The target is an ArnR1-like winged helix-turn-helix domain-containing protein from Archaeoglobales.

Target sequence: MEELIGHITSNRSKIKVLEVLSRKSADIRTISKITRIPLKILEGVVKELEADGILRDEDGELKITERGLRVIANLKGI

Starting minibinder: SDEAREETLAGLEAIRDAAQEAIDALEENGADEEEVEDPFFDVFAEQVDGNKALYPVYYVYESLMDKKPEEGLPLAEVMRAFYGHVEEVIAQQ

Predicted starting complex, target first:
């Protein structure tokens, strides 16, 4: 958990994506517009977050996981 | 290659021109910041998505925009700093 939080905290794009997904699910293009991350760069960010179990892609809709909610809660508790 | 350089230069010039339009709208017309930044970002993201050589330019923009709320900077000041960076990159081509 601490290693994962440190990895995510050091990447501004990951924080931005998680903050959006903590409030709503959305497709990747919507996330790109909200976060101001170009789509090609965002695809890489999402792939890494998915590999870490932080978010899940359900038929093109990106959703934060329970693990992702715990990460956000720990960031706010700091 | 000459073709790759010309393509990168064209993308940089499009980004610079979009940044200039944003600056003009903010400083000359008093436009709302969100209404200016949205169309600028659409142009910018399209150029970055089409050319990985422009990724470093995006990360500079991200850094400047991240500092904006921390330092209380108006968008026009951020856009001028970004414009200056893009012109430096153009000069290096």
């Amino acid at each position: 958990m601490e290693e994962l939080i440190g990895h995510i905290t050091s990447n501004r794009s990951k924080i931005k994506v998680l903050e959006v997904l903590s409030r709503k699910s959305a497709d990747i293009r919507t996330i790109s517009k909200i976060t101001r991350i170009p789509l090609k760069i965002l695809e890489g960010v999402v792939k890494e977050l998915e590999a870490d179990g932080i978010l899940r892609d359900e038929d093109g809709e990106l959703k934060i996981t329970e693990r992702g909610l715990r990460v956000i809660a720990n960031l706010k508790g700091i | 290659s000459d073709e790759a350089r010309e393509e990168t230069l064209a993308g940089l010039e499009a980004i610079r021109d979009a940044a200039q339009e944003a600056i003009d709208a903010l400083e000359e017309n008093g436009a709302d910041e969100e209404e200016v930044e949205d169309p600028f970002f659409d142009v910018f993201a399209e150029q970055v998505d089409g050319n990985k050589a422009l990724y470093p330019v995006y990360y500079v923009y991200e850094s400047l925009m991240d500092k904006k709320p921390e330092e209380g900077l108006p968008l026009a000041e951020v856009m001028r700093a970004f414009y200056g960076h893009v012109e430096e990159v153009i000069a290096q081509q």

All structures and binding outcomes here were predicted by computer, and none was measured.

## Trial 1: Y59F

Y59, in the binder's third helix, rested against the target's I41, and Y59F removed its hydroxyl. The variant ranked level with the starting design, which remained the parent. Phenylalanine still met I41, suggesting that this hydrophobic contact had no need of the hydroxyl.

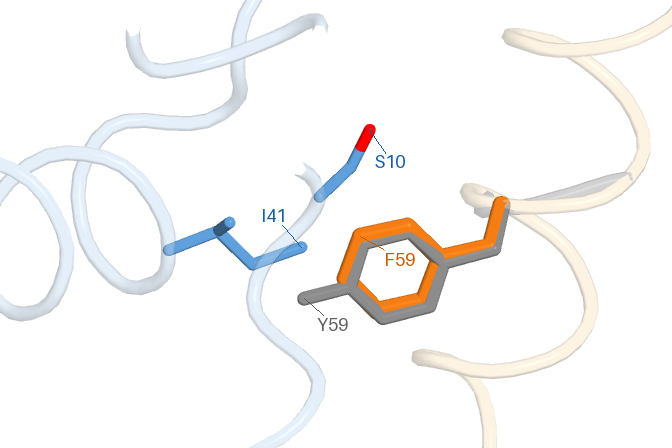
Y59F near target S10 and I41, with the old side chain gray, the new one orange and target residues blue. The close-ups each come from a single predicted structure, whose polar contacts are dashed; some don't hold up in repeat predictions, and the text doesn't count them.

## Trial 2: F41W/D42Y/V48E/D66E

In the binder's second helix, F41 covered the target's R36, I37 and P38, D42 paired with K33, and V48 touched P38. D66, in the third helix, formed salt bridges with target R12 and K16.

The combination ranked far lower and could not be placed reliably on the target. Crowding from larger aromatics or a charge beside the proline might be responsible, but the effects could not be separated.

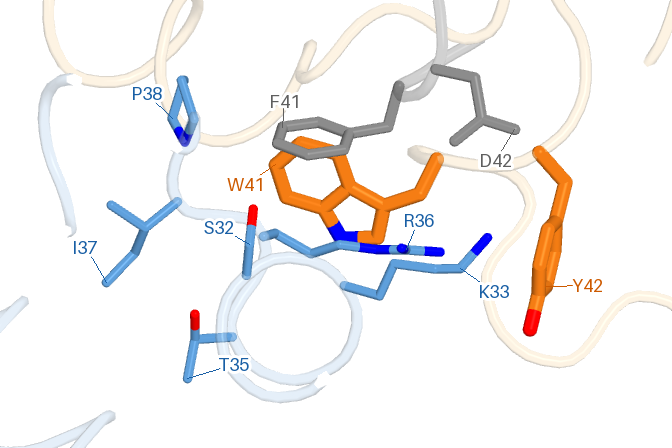
F41W and D42Y overlaid on the parent's pose, near target K33, R36, I37 and P38.

## Trial 3: E37S/D42N/D49G/Y55R

Binder E37 and D42 formed salt bridges with target R36 and K33, respectively. D49 lay against the target's P38, L39 and K40, hydrogen bonding to the backbone of the last two, while Y55 touched I41.

This variant ranked far lower, with no dependable binding arrangement. Removing three acids and adding an arginine plausibly suited this positively charged surface poorly.

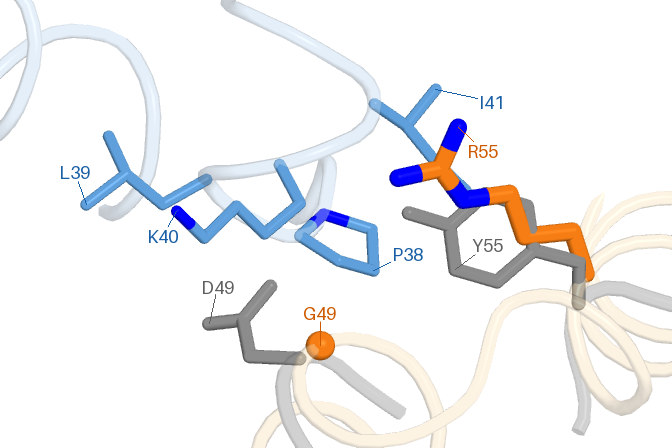
D49G and Y55R beside target P38, L39, K40 and I41.

## Trial 4: Y55M

Y55M replaced the third-helix ring resting on target I41 with a flexible side chain. It ranked lower than the parent. Methionine kept that contact and also reached target K40, so the contacts alone do not explain the drop. A rigid aromatic face may fit here better.

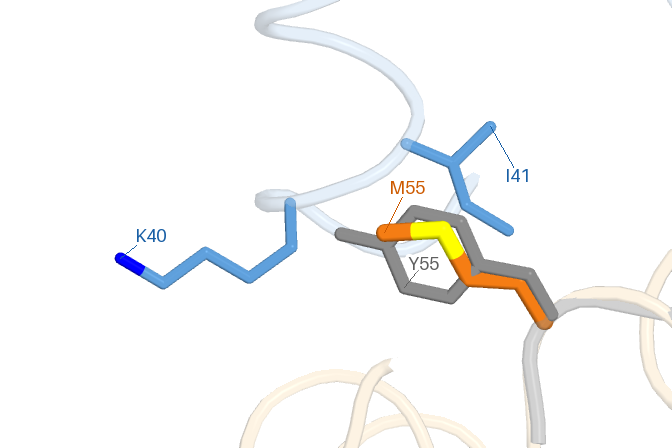
Y55M beside target K40 and I41.

## Trial 5: E62S

E62, in the binder's third helix, made a hydrogen bond to target S13 and a salt bridge with K16. With serine there, the design ranked higher and became the parent.

S62 only grazed K16, so the gain has no obvious source in the contacts. Perhaps the long glutamate cost more to hold in place than its bonds repaid.

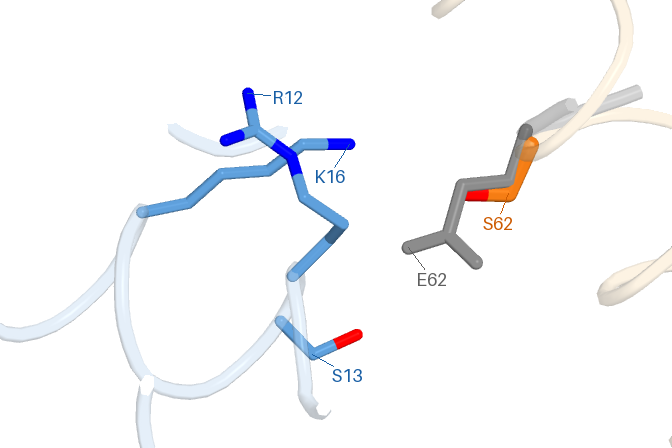
E62S near target R12, S13 and K16.

## Trial 6: E37G/A45M/D49K/Y58G

Binder E37 paired with target R36, A45 sat against P38, and D49 held the backbone of L39 and K40. Y58 hydrogen bonded to the target's R36 backbone and leaned on P38 and I41.

The result ranked far lower, and its position on the target was uncertain. Glycines can weaken helices, and lysine cannot accept hydrogen bonds as aspartate does, so several causes were possible.

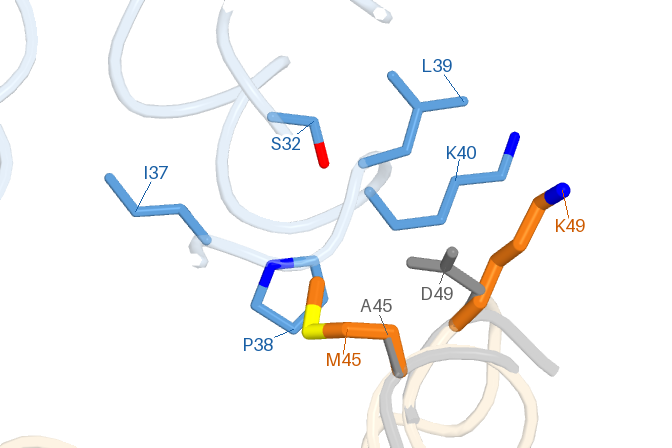
D49K and A45M overlaid on the parent's pose, near target P38, L39 and K40.

## Trial 7: E37V/A45R/V48N/D66S

Binder A45 and V48 both touched target P38, while E37 and D66 formed salt bridges with R36 and K16, respectively. Changing all four gave a design that ranked far lower and had no trustworthy pose. It likely suffered from some mix of lost charge pairing and polar groups around the nonpolar proline.

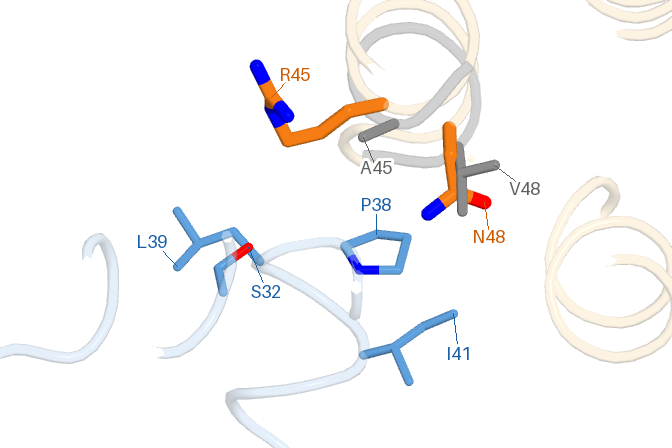
A45R and V48N overlaid on the parent's pose, near target P38, L39 and I41.

## Trial 8: A19L/F41Y/A45Y/Y58W

A19, in the binder's first helix, made no lasting contact with the target. F41, A45 and Y58 surrounded target P38, with both aromatics also reaching R36. The variant ranked far lower.

L19 stayed clear of the target. Y45 spread over target R36 through P38 and bonded to the R36 backbone, while Y41 retained only R36. W58 touched target I37, P38 and I41 without tyrosine's hydrogen bond, and binder D49 lost its contact with P38. The added bulk may have overfilled the space around the proline.

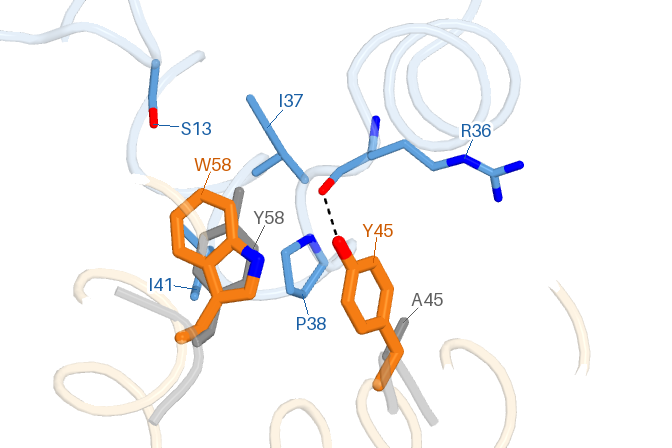
Y58W and A45Y near target R36, I37, P38 and I41.

## Trial 9: D49E

D49E lengthened the second-helix acid that hydrogen bonded to the backbone of target L39 and K40. The design ranked lower. Glutamate still lay against P38, L39 and K40 but bonded only to L39. With the charge unchanged, the extra carbon probably spoiled the geometry.

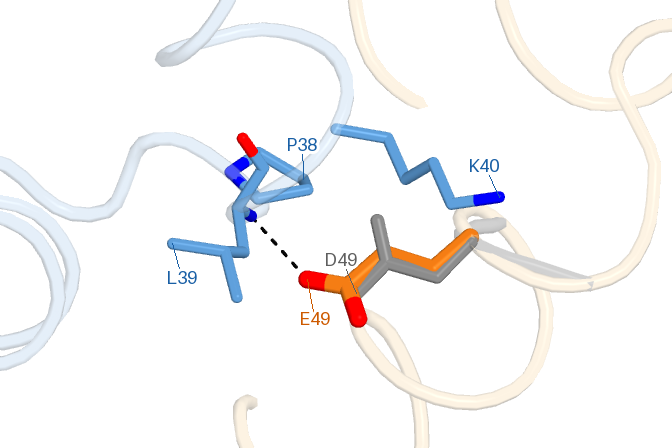
D49E beside target P38, L39 and K40.

## Trial 10: A18G/F44L/D49N/Y59F

Binder A18 and F44, in the first and second helices, had no persistent target contacts. D49 gripped the target's L39 and K40 backbone, and Y59 now only brushed I41. Together these mutations ranked higher, and all four entered the new parent.

G18 and L44 remained out of contact. N49, similar in size to aspartate, preserved both backbone bonds, and F59 settled against target I41. Binder E37 gained packing against R36, V48 reached I41, and S62 hydrogen bonded to K16. The interface may have seated more snugly, though no single mutation can be credited.

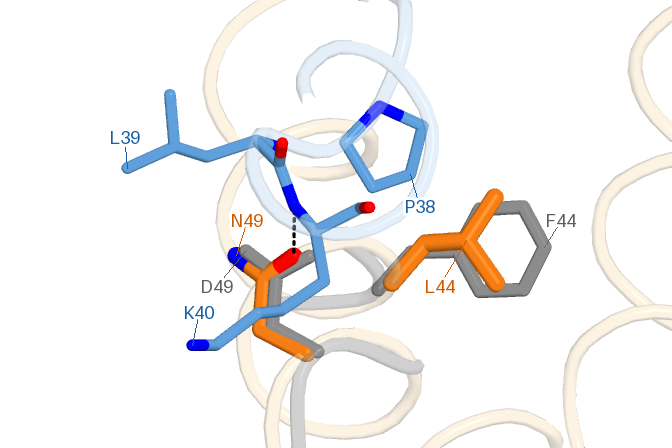
D49N and F44L, with target P38, L39 and K40.

## Trial 11: N49Y/Y58M/F59I/S62A

Binder N49, Y58 and S62 supplied hydrogen bonds to the target's L39 and K40 backbone, R36 backbone and K16, respectively. F59 rested on I41.

The variant ranked far lower, and no convincing complex emerged. Losing those precisely placed polar groups, along with two aromatic rings in the third helix, could account for it.

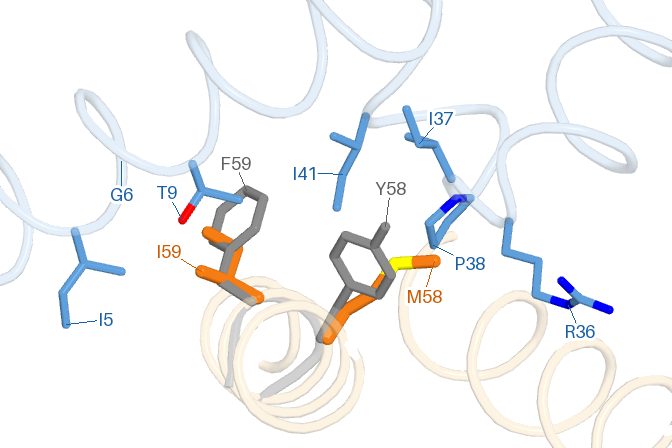
Y58M and F59I overlaid on the parent's pose, near target T9, R36, P38 and I41.

## Trial 12: D38S

D38, in the binder's second helix, formed a salt bridge with target R36, as did its neighbor E37. The serine variant ranked higher and took over as the parent.

S38 hydrogen bonded to target K33 through both its side chain and its backbone, while binder E34 picked up a salt bridge with R36. The design thus appeared to gain a hold on the lysine while keeping the arginine paired.

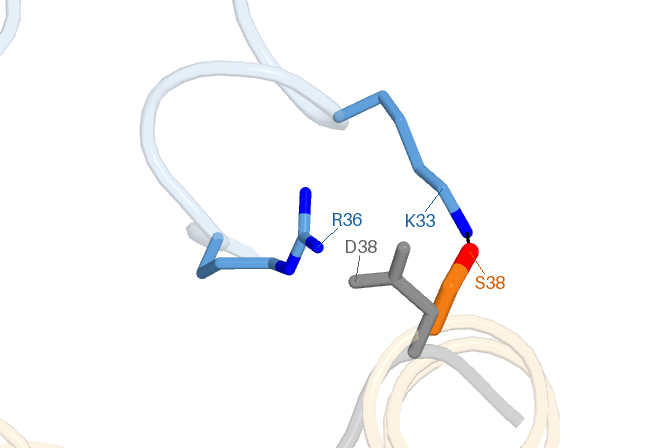
D38S near target K33 and R36.

## Trial 13: E37M

Binder E37 both lay along target R36 and paired with its charge. Methionine, of similar length but neutral, ranked far lower.

M37 scarcely reached R36. Binder Y58 also lost its packing against that arginine, and S62 lost its bond to target K16. The salt bridge may have helped position the wider interface.

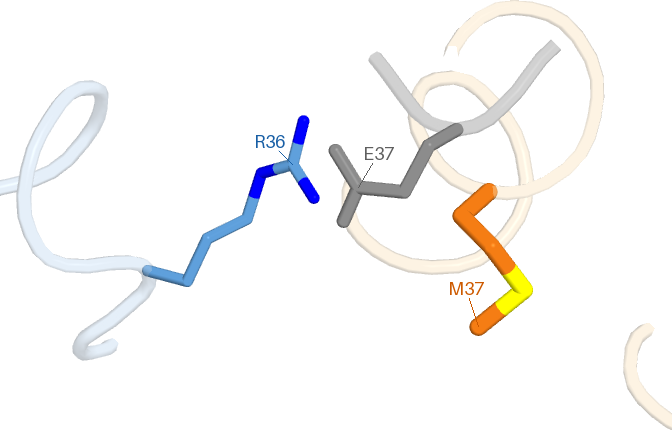
E37M beside target R36.

## Trial 14: G18K/S38D/V48I/Y58W

Binder G18 made no regular target contact, S38 bonded to target K33, and V48 touched P38. Y58 bonded to the target's R36 backbone and lay against R36, P38 and I41. This set ranked lower.

K18 stayed off the target, and D38 returned to R36, undoing the previous gain's K33 bonds. I48 touched target P38 and I41, while W58 met T9, I37, P38 and I41 but made no hydrogen bond. Binder F59 reached target G6, N49 lost P38, and S62 released K16. The extra packing apparently did not make up for the lost bonds.

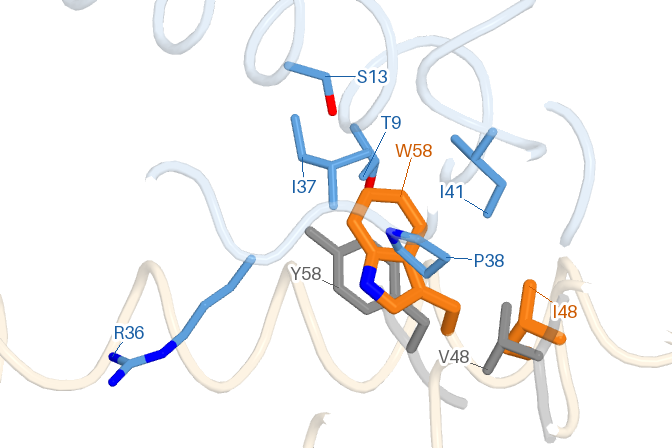
Y58W and V48I near target T9, I37, P38 and I41.

## Trial 15: F59H

In the parent, F59 nestled against the target's I8 and I41. Histidine in its place ranked far lower.

H59 only skimmed target S13 and I41. Binder Y55 gained contact with K40, but E34 lost its salt bridge, E37 its packing on R36, and F41 its contact with I37. Since tyrosine and phenylalanine had both been tolerated, this site probably needs a larger, more hydrophobic ring than histidine's.

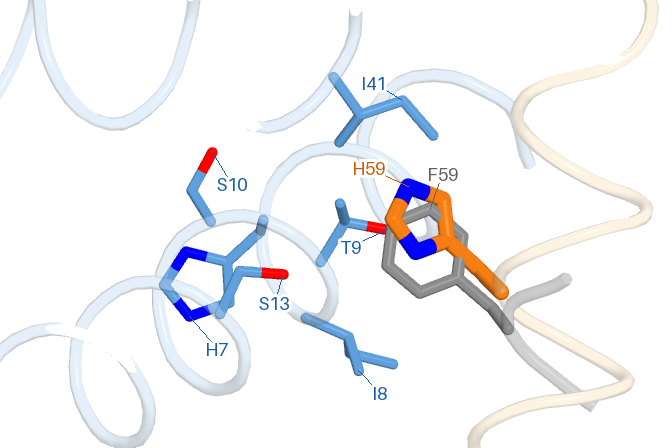
F59H near target I8, S13 and I41.

## Trial 16: Y55D

Y55D put a short acid where the binder's tyrosine had rested on target I41. The design ranked far lower. D55 still touched I41, though binder E34 lost its salt bridge with target R36. A charge against isoleucine is likely costly, and methionine's milder drop also fits a preference for a broad nonpolar face.

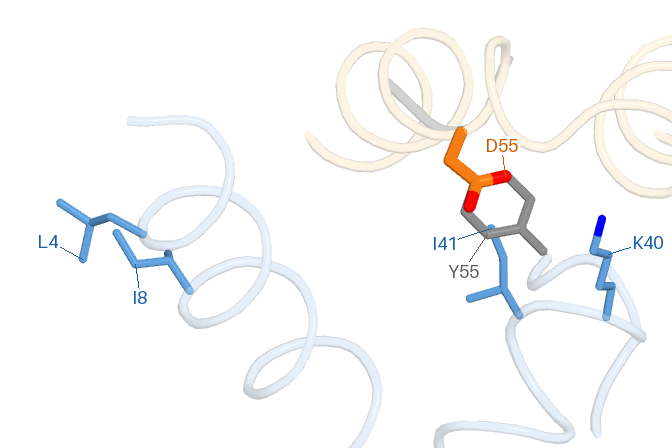
Y55D near target I8, K40 and I41.

## Trial 17: A45N

Binder A45 presented just a methyl group to target P38. With asparagine, the variant ranked far lower. N45 kept that contact and added a hydrogen bond to the target's L39 backbone, but binder N49 lost touch with P38. The larger, polar side chain may have disturbed a close fit.

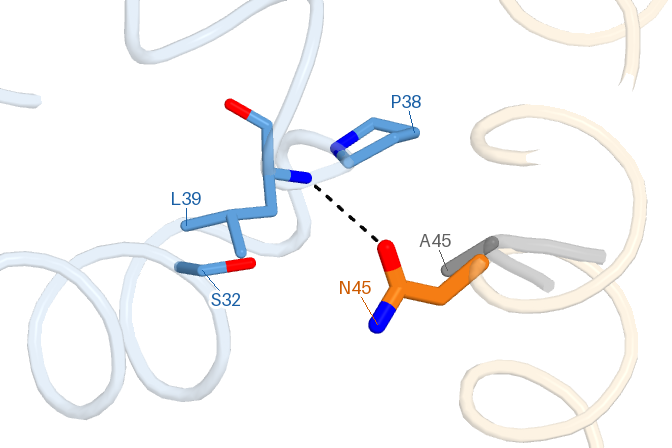
A45N near target S32, P38 and L39.

## What the target wants

The best design came from trial 12 and carried A18G/D38S/F44L/D49N/Y59F/E62S. It ranked far higher than the start, with a confidently predicted interface.

Final sequence: SDEAREETLAGLEAIRDGAQEAIDALEENGADEEEVESPFFDVLAEQVNGNKALYPVYFVYSSLMDKKPEEGLPLAEVMRAFYGHVEEVIAQQ

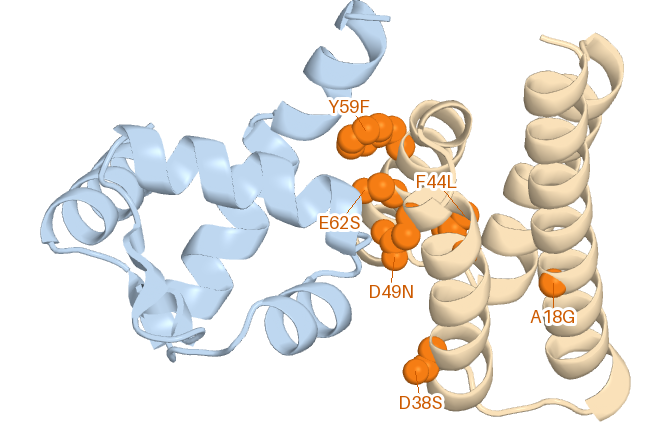
The final complex, with the target pale blue, the binder pale orange and side chains that differ from the start as orange spheres.

The predictions favor a close nonpolar fit around the target's P38 and I41. Binder F41, V48 and a small A45 surround the proline, while aromatic Y55 and F59 cover the isoleucine, with F59 also reaching target I8. Y58 spans P38 and I41 and bonds to the target's R36 backbone. Position 49 appears to need the short reach of asparagine or aspartate to hold the target's L39 and K40 backbone.

Around this core, the favored design pairs binder E34 and especially E37 with target R36, D42 with K33, and D66 with R12 and K16. More acid was not always better, as serine was preferred at binder positions 38 and 62.

The predictions argue against removing the charge at binder position 37, enlarging 45, lengthening 49, dropping the ring at 55 or placing histidine at 59. Added bulk around target P38 also looks risky, although much of that evidence came from combined mutations.